Interviewer: What surface does this antibody Fv cover on its target, a DUF2199 domain-containing protein from Mucilaginibacter?

Designer: Mostly loops, with some adjoining strand and helix, offering aromatic rings, acidic side chains and exposed backbone. Every structure and every effect on binding we discuss is computed, not measured.

Interviewer: The target sequence, possibly one domain of the protein, is: MGAFNILKTEIPCINCNKLFPVEIQFKFGFKRQLKYQLYEKIIRTDGEDKGKGDIGAPNLPAVNVYGIAENAVCPYCSFFNPEEFDIRVEYDVLKKVNVMKDYQRYLSGNEGNYYEI

The starting binder is: VH: EVQLQESGPSLVKPSQTLSLTCSVTGDSVSKGTWSWIRKFPGNKLEYMGYILQDGRTVYHPSLKSRISITRDTSKNQYYLQLNSVTTEDTATYYCARIQRNYWGQGTSVTVSS VL: DIVLTQSPATLSVTPGDSVSLSCRASQSVITNLHWYQQKSHESPRLLIKYASSRASGIPSRFSGSGSGTDFTLSINSVETEDFGMYFCQQLFGSPLTFGGGTKLEIK

Here is the predicted structure of the unmutated complex.
Amino acid sequence: MGAFNILKTEIPCINCNKLFPVEIQFKFGFKRQLKYQLYEKIIRTDGEDKGKGDIGAPNLPAVNVYGIAENAVCPYCSFFNPEEFDIRVEYDVLKKVNVMKDYQRYLSGNEGNYYEI
Amino acid sequence: EVQLQESGPSLVKPSQTLSLTCSVTGDSVSKGTWSWIRKFPGNKLEYMGYILQDGRTVYHPSLKSRISITRDTSKNQYYLQLNSVTTEDTATYYCARIQRNYWGQGTSVTVSS
Amino acid sequence: DIVLTQSPATLSVTPGDSVSLSCRASQSVITNLHWYQQKSHESPRLLIKYASSRASGIPSRFSGSGSGTDFTLSINSVETEDFGMYFCQQLFGSPLTFGGGTKLEIK
């Protein structure tokens, strides 16, 4: 379980409000260090790849996926932004990212990778 | 899985430089932000400073003239230097990655003649 | 610097009591505030992150509340292992700072 995917996006700094780039690691779908932007569909194995099993059933209506940034320190003002995120995924489409609201929801199953809404 | 361990002298004379090493296993010091924190006698904590992923440093203003935090990514270590120490620098020193709640065990340093 | 003022400095209680510890910030930190417990000769133990989220493995008797400048750590039915120091820490402004601590001790 060392492989993860990366969501590349921008978040506003809580302190200075400037948007800055973050790379958010998550484990959902086919995890082979794939790089995503928001509004892209999660890639899943289609029977051609004999590799590892996918995380999460395909096309779930709504889930929050656990995301963690390697670095969320603002490059402009050095502010320590939160590094843990809820990644909203709907029908395997990456919809939005929010600062994590309820860490405890991830502790109840799915190895902490996601929960259904 | 991730372990941080402080090493260095337990006794330093006033006016000398305190040098500590944090050795990290299970994570890379090239990622994220890595900190030094100290706890004084009397149970007060001070966030001394940190080194950012891009190599910039941020120091507590009261220490800025005499502190240096550096890293060596090939050894997966980062370092504290505190110049011109006095008995007021007697403390337990911790290395940490606060955002991930990784802490070393702490190392006690006494500054005494 | 953002100053965190913890009160009371010392809180003497009997096991089974419920207590609240206060942390007041000199300016808003929104919810970027953590609570730690520290027992003698141990590293700080994260209890509550981002004002109200319990860290992994922390008993449900610990809870946090507040936003902006006023924050509270609550312990319902204190157990004997809960005695020790409690610190708040803000992650909103540079430099990062800790509160002065509250000592929870047996009456």

Numbering runs sequentially along each chain. H: and L: mark the binder's heavy and light chains, and target residues have no prefix. Each design builds on the running best and is compared with it. Does L to V at position L:96 strengthen binding?

Designer: No, predicted binding stays about the same. This CDR-L3 leucine rests against the target's F80, and the smaller valine still does. H:R56 also gains a hydrogen bond to the backbone of P75, without evident benefit. The starting design remains the running best.

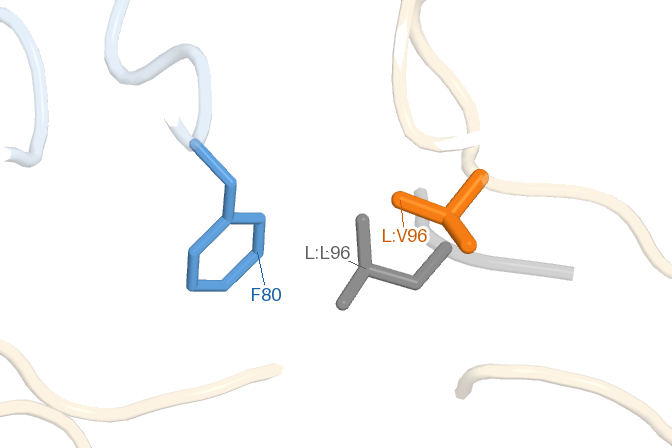
L to V at position L:96 beside F80, with the old side chain gray, the new one orange and target residues blue. Only one of the repeated predictions is pictured each time, with dashes for its possible hydrogen bonds; the discussion ignores those that don't recur across predictions.

Interviewer: Is binding better after T to I at position H:33 together with Y to M at position H:50?

Designer: No, it's predicted to be worse. Both original residues, in CDR-H1 and CDR-H2, touch F80, and the mutant has no reliable placement on the target. A bulkier isoleucine and the loss of an aromatic ring may spoil the fit around F80, but I can't separate their effects. Neither is kept.

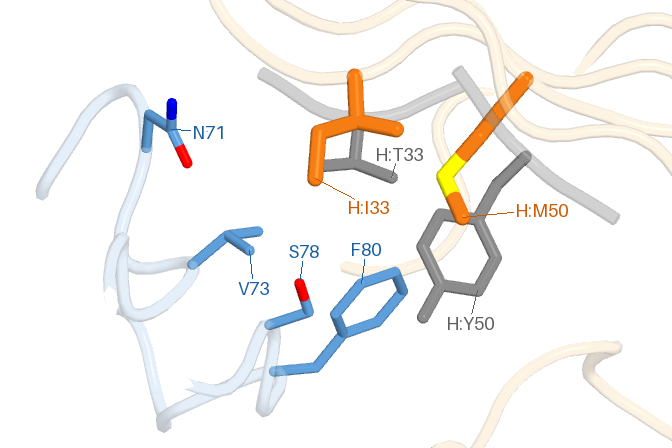
T to I at position H:33 and Y to M at position H:50, with N71, V73, S78 and F80.

Interviewer: Take I to M at position L:30, Y to T at position L:50, S to Y at position L:53 and A to H at position L:55. Tell me whether they leave binding better or worse.

Designer: Worse, by prediction, so all are dropped. L:Y50 in CDR-L2 lies against P82, while L:I30 only grazes I14 and the other two make no consistent contact. Aromatic rings pack well on proline, so losing the tyrosine is a plausible cost. With four mutations and an uncertain complex, that's only an inference.

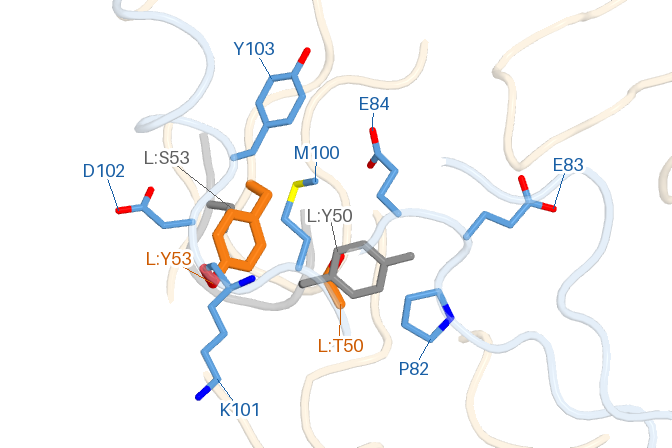
S to Y at position L:53 and Y to T at position L:50, near P82, E84 and Y103.

Interviewer: Say we put in I to M at position H:98. Gain, loss or no real change?

Designer: A predicted gain. The isoleucine in CDR-H3 has no lasting contact with the target, whereas methionine reaches F80. Its longer, unbranched side chain can bend against a ring, which probably fills out the nonpolar pocket. This becomes the running best.

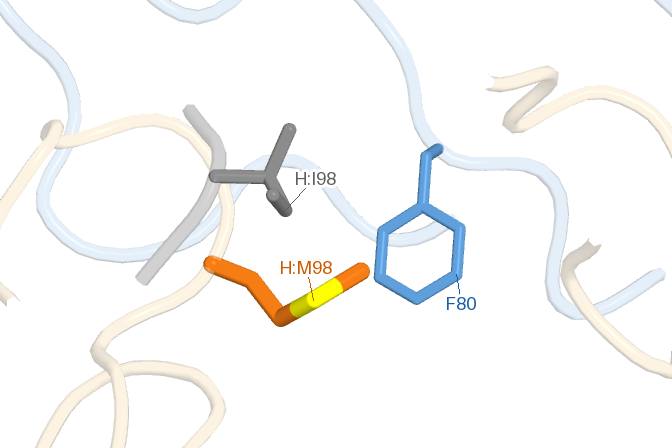
I to M at position H:98, beside F80.

Interviewer: Were the binder to carry L to V at position L:91, how would it fare?

Designer: Likely far worse than the running best. This CDR-L3 leucine also meets F80, and with valine the binder no longer docks convincingly. Valine is shorter and branches close to the backbone, so it may not reach the ring. The swap tolerated at L:96 is costly here, and leucine stays.

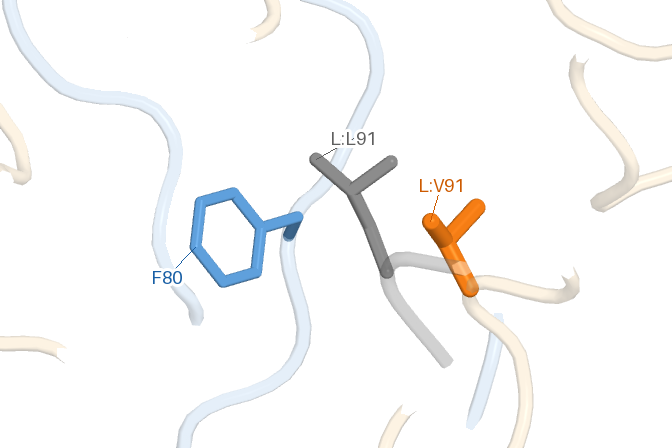
L to V at position L:91, beside F80.

Interviewer: Does Y to E at position H:50 strengthen binding?

Designer: No, predicted binding gets much weaker. Tyrosine offers F80 a broad aromatic surface, and with glutamate there's no trustworthy bound structure. The likely problem is losing that surface while putting a charge beside a nonpolar ring. We keep tyrosine.

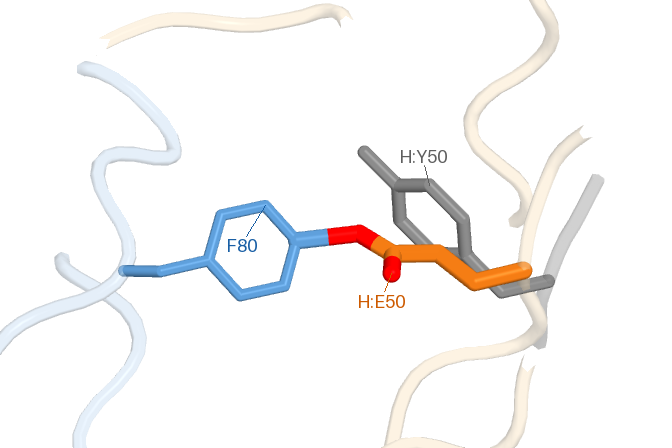
Y to E at position H:50, beside F80.

Interviewer: Is binding better after T to M at position H:33, Y to N at position L:50, F to Y at position L:92 and L to M at position L:96?

Designer: No, it's predicted to be far worse. In the running best, H:T33 and L:L96 touch F80, L:F92 touches F79, and L:Y50 covers P82 while hydrogen bonding to the backbone of N81. These mutations disturb several sides of one loop, and the binder's position becomes uncertain. I can't single out a cause, and none carries forward.

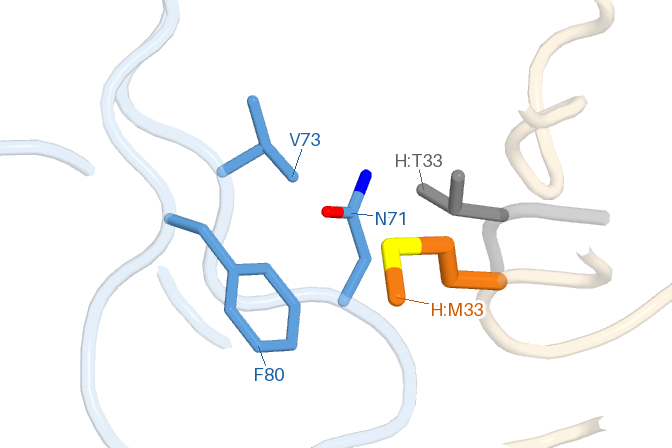
T to M at position H:33, with N71, V73 and F80.

Interviewer: Tell me whether Q to K at position H:99 leaves binding better or worse.

Designer: Much worse, the prediction says. This CDR-H3 glutamine fits against F80 and E83 and hydrogen bonds to the backbone of N81. Lysine might seem attractive near an acid, yet it gives no dependable complex. It probably can't reproduce the geometry of the neutral amide, which can both donate and accept hydrogen bonds. Glutamine stays.

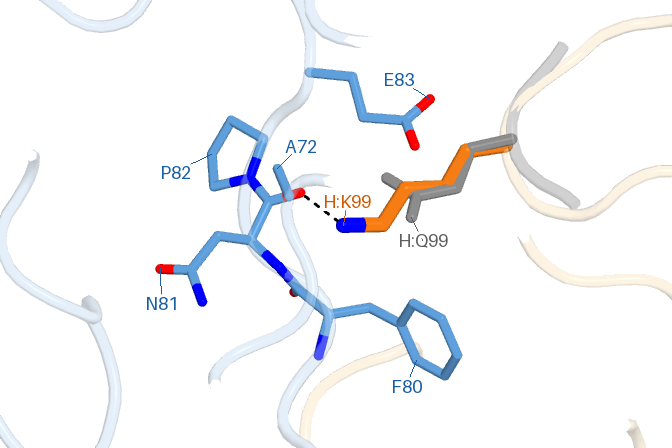
Q to K at position H:99, with F80, N81, P82 and E83.

Interviewer: Say we combine L to F at position H:52, S to D at position L:56, L to F at position L:91 and L to P at position L:96. Gain, loss or no real change?

Designer: A predicted loss, and the set is discarded. Beforehand, H:L52 touches V73, L:S56 lies against Y103 and hydrogen bonds to it, and both light-chain leucines meet F80. Afterwards the binding arrangement is unresolved. A ring and a proline in CDR-L3 could distort the F80 pocket, but this doesn't tell us about any one mutation.

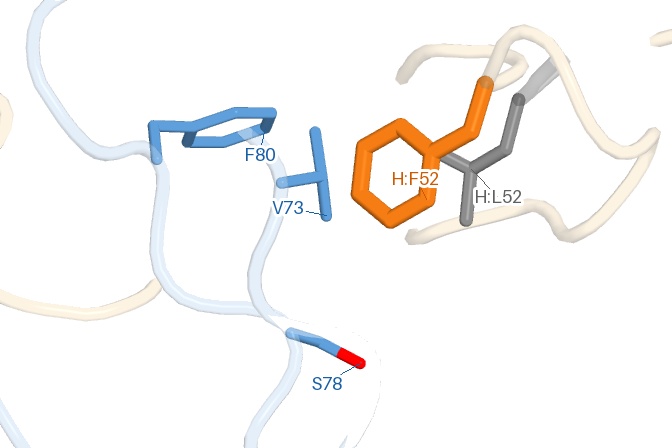
L to F at position H:52, with V73, S78 and F80.

Interviewer: Were the binder to carry just L to R at position H:52, how would it fare?

Designer: Likely worse than the running best. The CDR-H2 leucine makes a nonpolar contact with V73, and the arginine version has no convincing placement. I infer that this patch prefers a hydrophobic partner to a charged one. Arginine isn't kept.

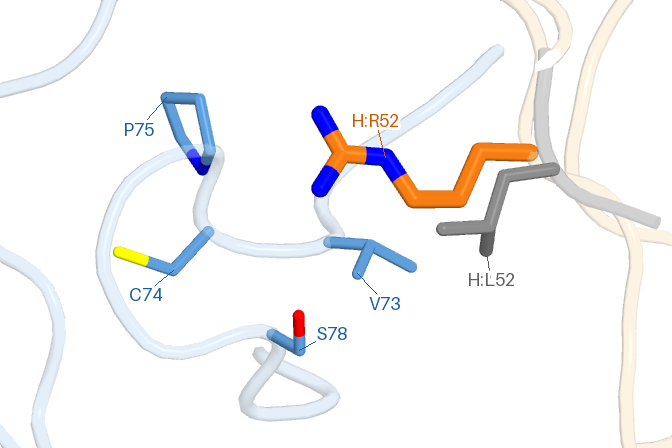
L to R at position H:52, with V73, C74, P75 and S78.

Interviewer: Does L to D at position L:91 strengthen binding?

Designer: No, predicted binding is far weaker. Leucine's contact with F80 gives way to an uncertain complex. Aspartate is short and charged, and costly to shield from water. Taken with valine, it suggests this position needs both reach and nonpolar character. The running best stands.

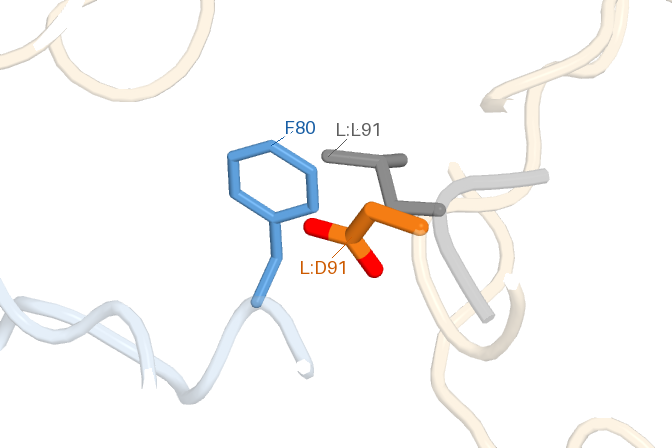
L to D at position L:91 beside F80, with the variant overlaid on the earlier design's pose.

Interviewer: Is binding better after N to Q at position L:32?

Designer: Yes, far better in the prediction, and it's the new running best. In CDR-L1, both amides lie against F79 and hydrogen bond to the backbone of F80. Elsewhere, H:L52 gains contact with F80, while H:T33 and H:Q99 lose theirs. Glutamine's extra carbon may let the loop sit more comfortably, but the contacts don't explain so large an effect.

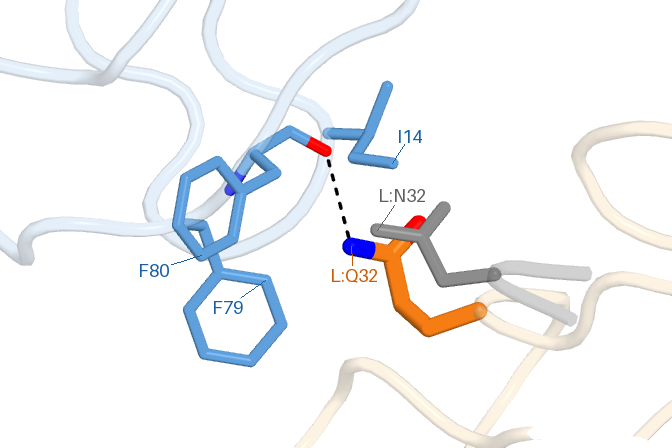
N to Q at position L:32, with I14, F79 and F80.

Interviewer: Consider Y to F at position H:50, R to S at position H:56, R to P at position H:100 and L to F at position L:91. Do they leave binding better or worse?

Designer: Far worse, as modelled, with no credible docking, so none is kept. H:Y50 and L:L91 border F80, and H:R56 just brushes S78. H:R100 packs against I68, hydrogen bonds to the backbone of A69 and forms a salt bridge with E83. Proline lacks that reach and charge and restricts the backbone, making it a suspect, though the other mutations may contribute.

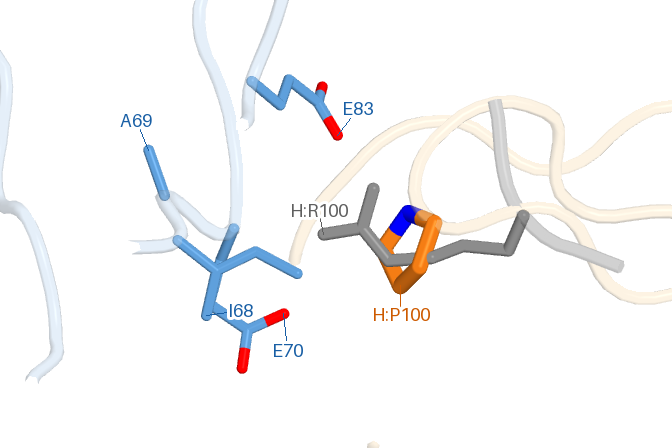
R to P at position H:100 with I68, A69, E70 and E83, the variant overlaid on the earlier design's pose.

Interviewer: Say we pair L to F at position H:52 with S to L at position L:53. Gain, loss or no real change?

Designer: A predicted gain, and both carry forward. Phenylalanine keeps the contacts with V73 and F80 and adds S78. Leucine trades serine's hydrogen bond to the backbone of K101 for packing against M100 and D102. H:T33 also returns to F80, and H:R56 hydrogen bonds to S78. Broader packing may explain the gain, though I can't divide the credit. The same phenylalanine appeared in a losing set, so a group's result needn't apply to each member.

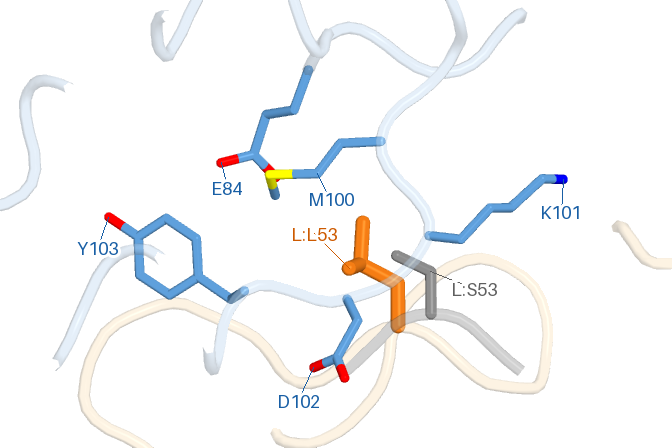
S to L at position L:53, with M100, K101, D102 and Y103.

Interviewer: Were the binder to carry T to I at position H:57, S to N at position L:56, L to M at position L:91 and S to A at position L:94, how would it fare?

Designer: Likely better than the running best, which it replaces. Methionine keeps the F80 contact, consistent with L:91 needing nonpolar reach. Asparagine gives up serine's hydrogen bond to Y103 and hardly meets the ring, while the framework residue L:K49 gains a hydrogen bond to Y103. L:L53 leaves M100, and L:L96 leaves F80. Neither H:57 nor L:94 has a consistent target contact, before or after. These shifts don't clearly account for the improvement.

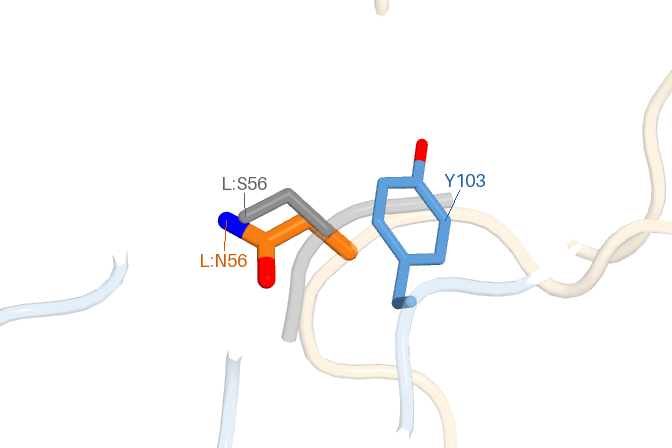
S to N at position L:56, beside Y103.

Interviewer: Which design is best overall?

Designer: That one, which has a confidently modelled interface and is predicted to bind far better than the start. It carries H:F52, H:I57, H:M98, L:Q32, L:L53, L:N56, L:M91 and L:A94.

Its sequence is: VH: EVQLQESGPSLVKPSQTLSLTCSVTGDSVSKGTWSWIRKFPGNKLEYMGYIFQDGRIVYHPSLKSRISITRDTSKNQYYLQLNSVTTEDTATYYCARMQRNYWGQGTSVTVSS VL: DIVLTQSPATLSVTPGDSVSLSCRASQSVITQLHWYQQKSHESPRLLIKYASLRANGIPSRFSGSGSGTDFTLSINSVETEDFGMYFCQQMFGAPLTFGGGTKLEIK

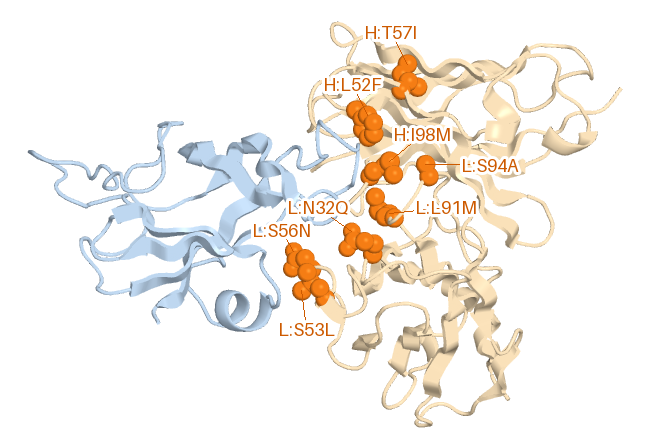
The whole final complex, with the target pale blue, the binder pale orange and side chains that differ from the start as orange spheres.

Interviewer: So what does this target want from a binder?

Designer: The predictions favor a largely nonpolar pocket around F80, lined by H:T33, H:Y50, H:F52, H:M98 and L:M91, with flexible nonpolar reach at H:98 and L:91. Aromatic rings at L:92 and L:50 cover F79 and P82. Glutamines at L:32 and H:99 suit the backbone of F80 and N81.

Around that core, the modelled interface matches acids with positive side chains: H:R97 with E70, H:R100 with E70 and E83, and L:K49 with E84. L:K49 and L:L53 also lie against Y103. H:D27 sits near the like-charged E70, a possible liability that remains untested.

The predictions argue against acids at H:50 or L:91, valine at L:91, arginine at H:52 and lysine at H:99. They favor preserving the amide hydrogen bonds and surrounding F80 with uncharged side chains long enough to reach it.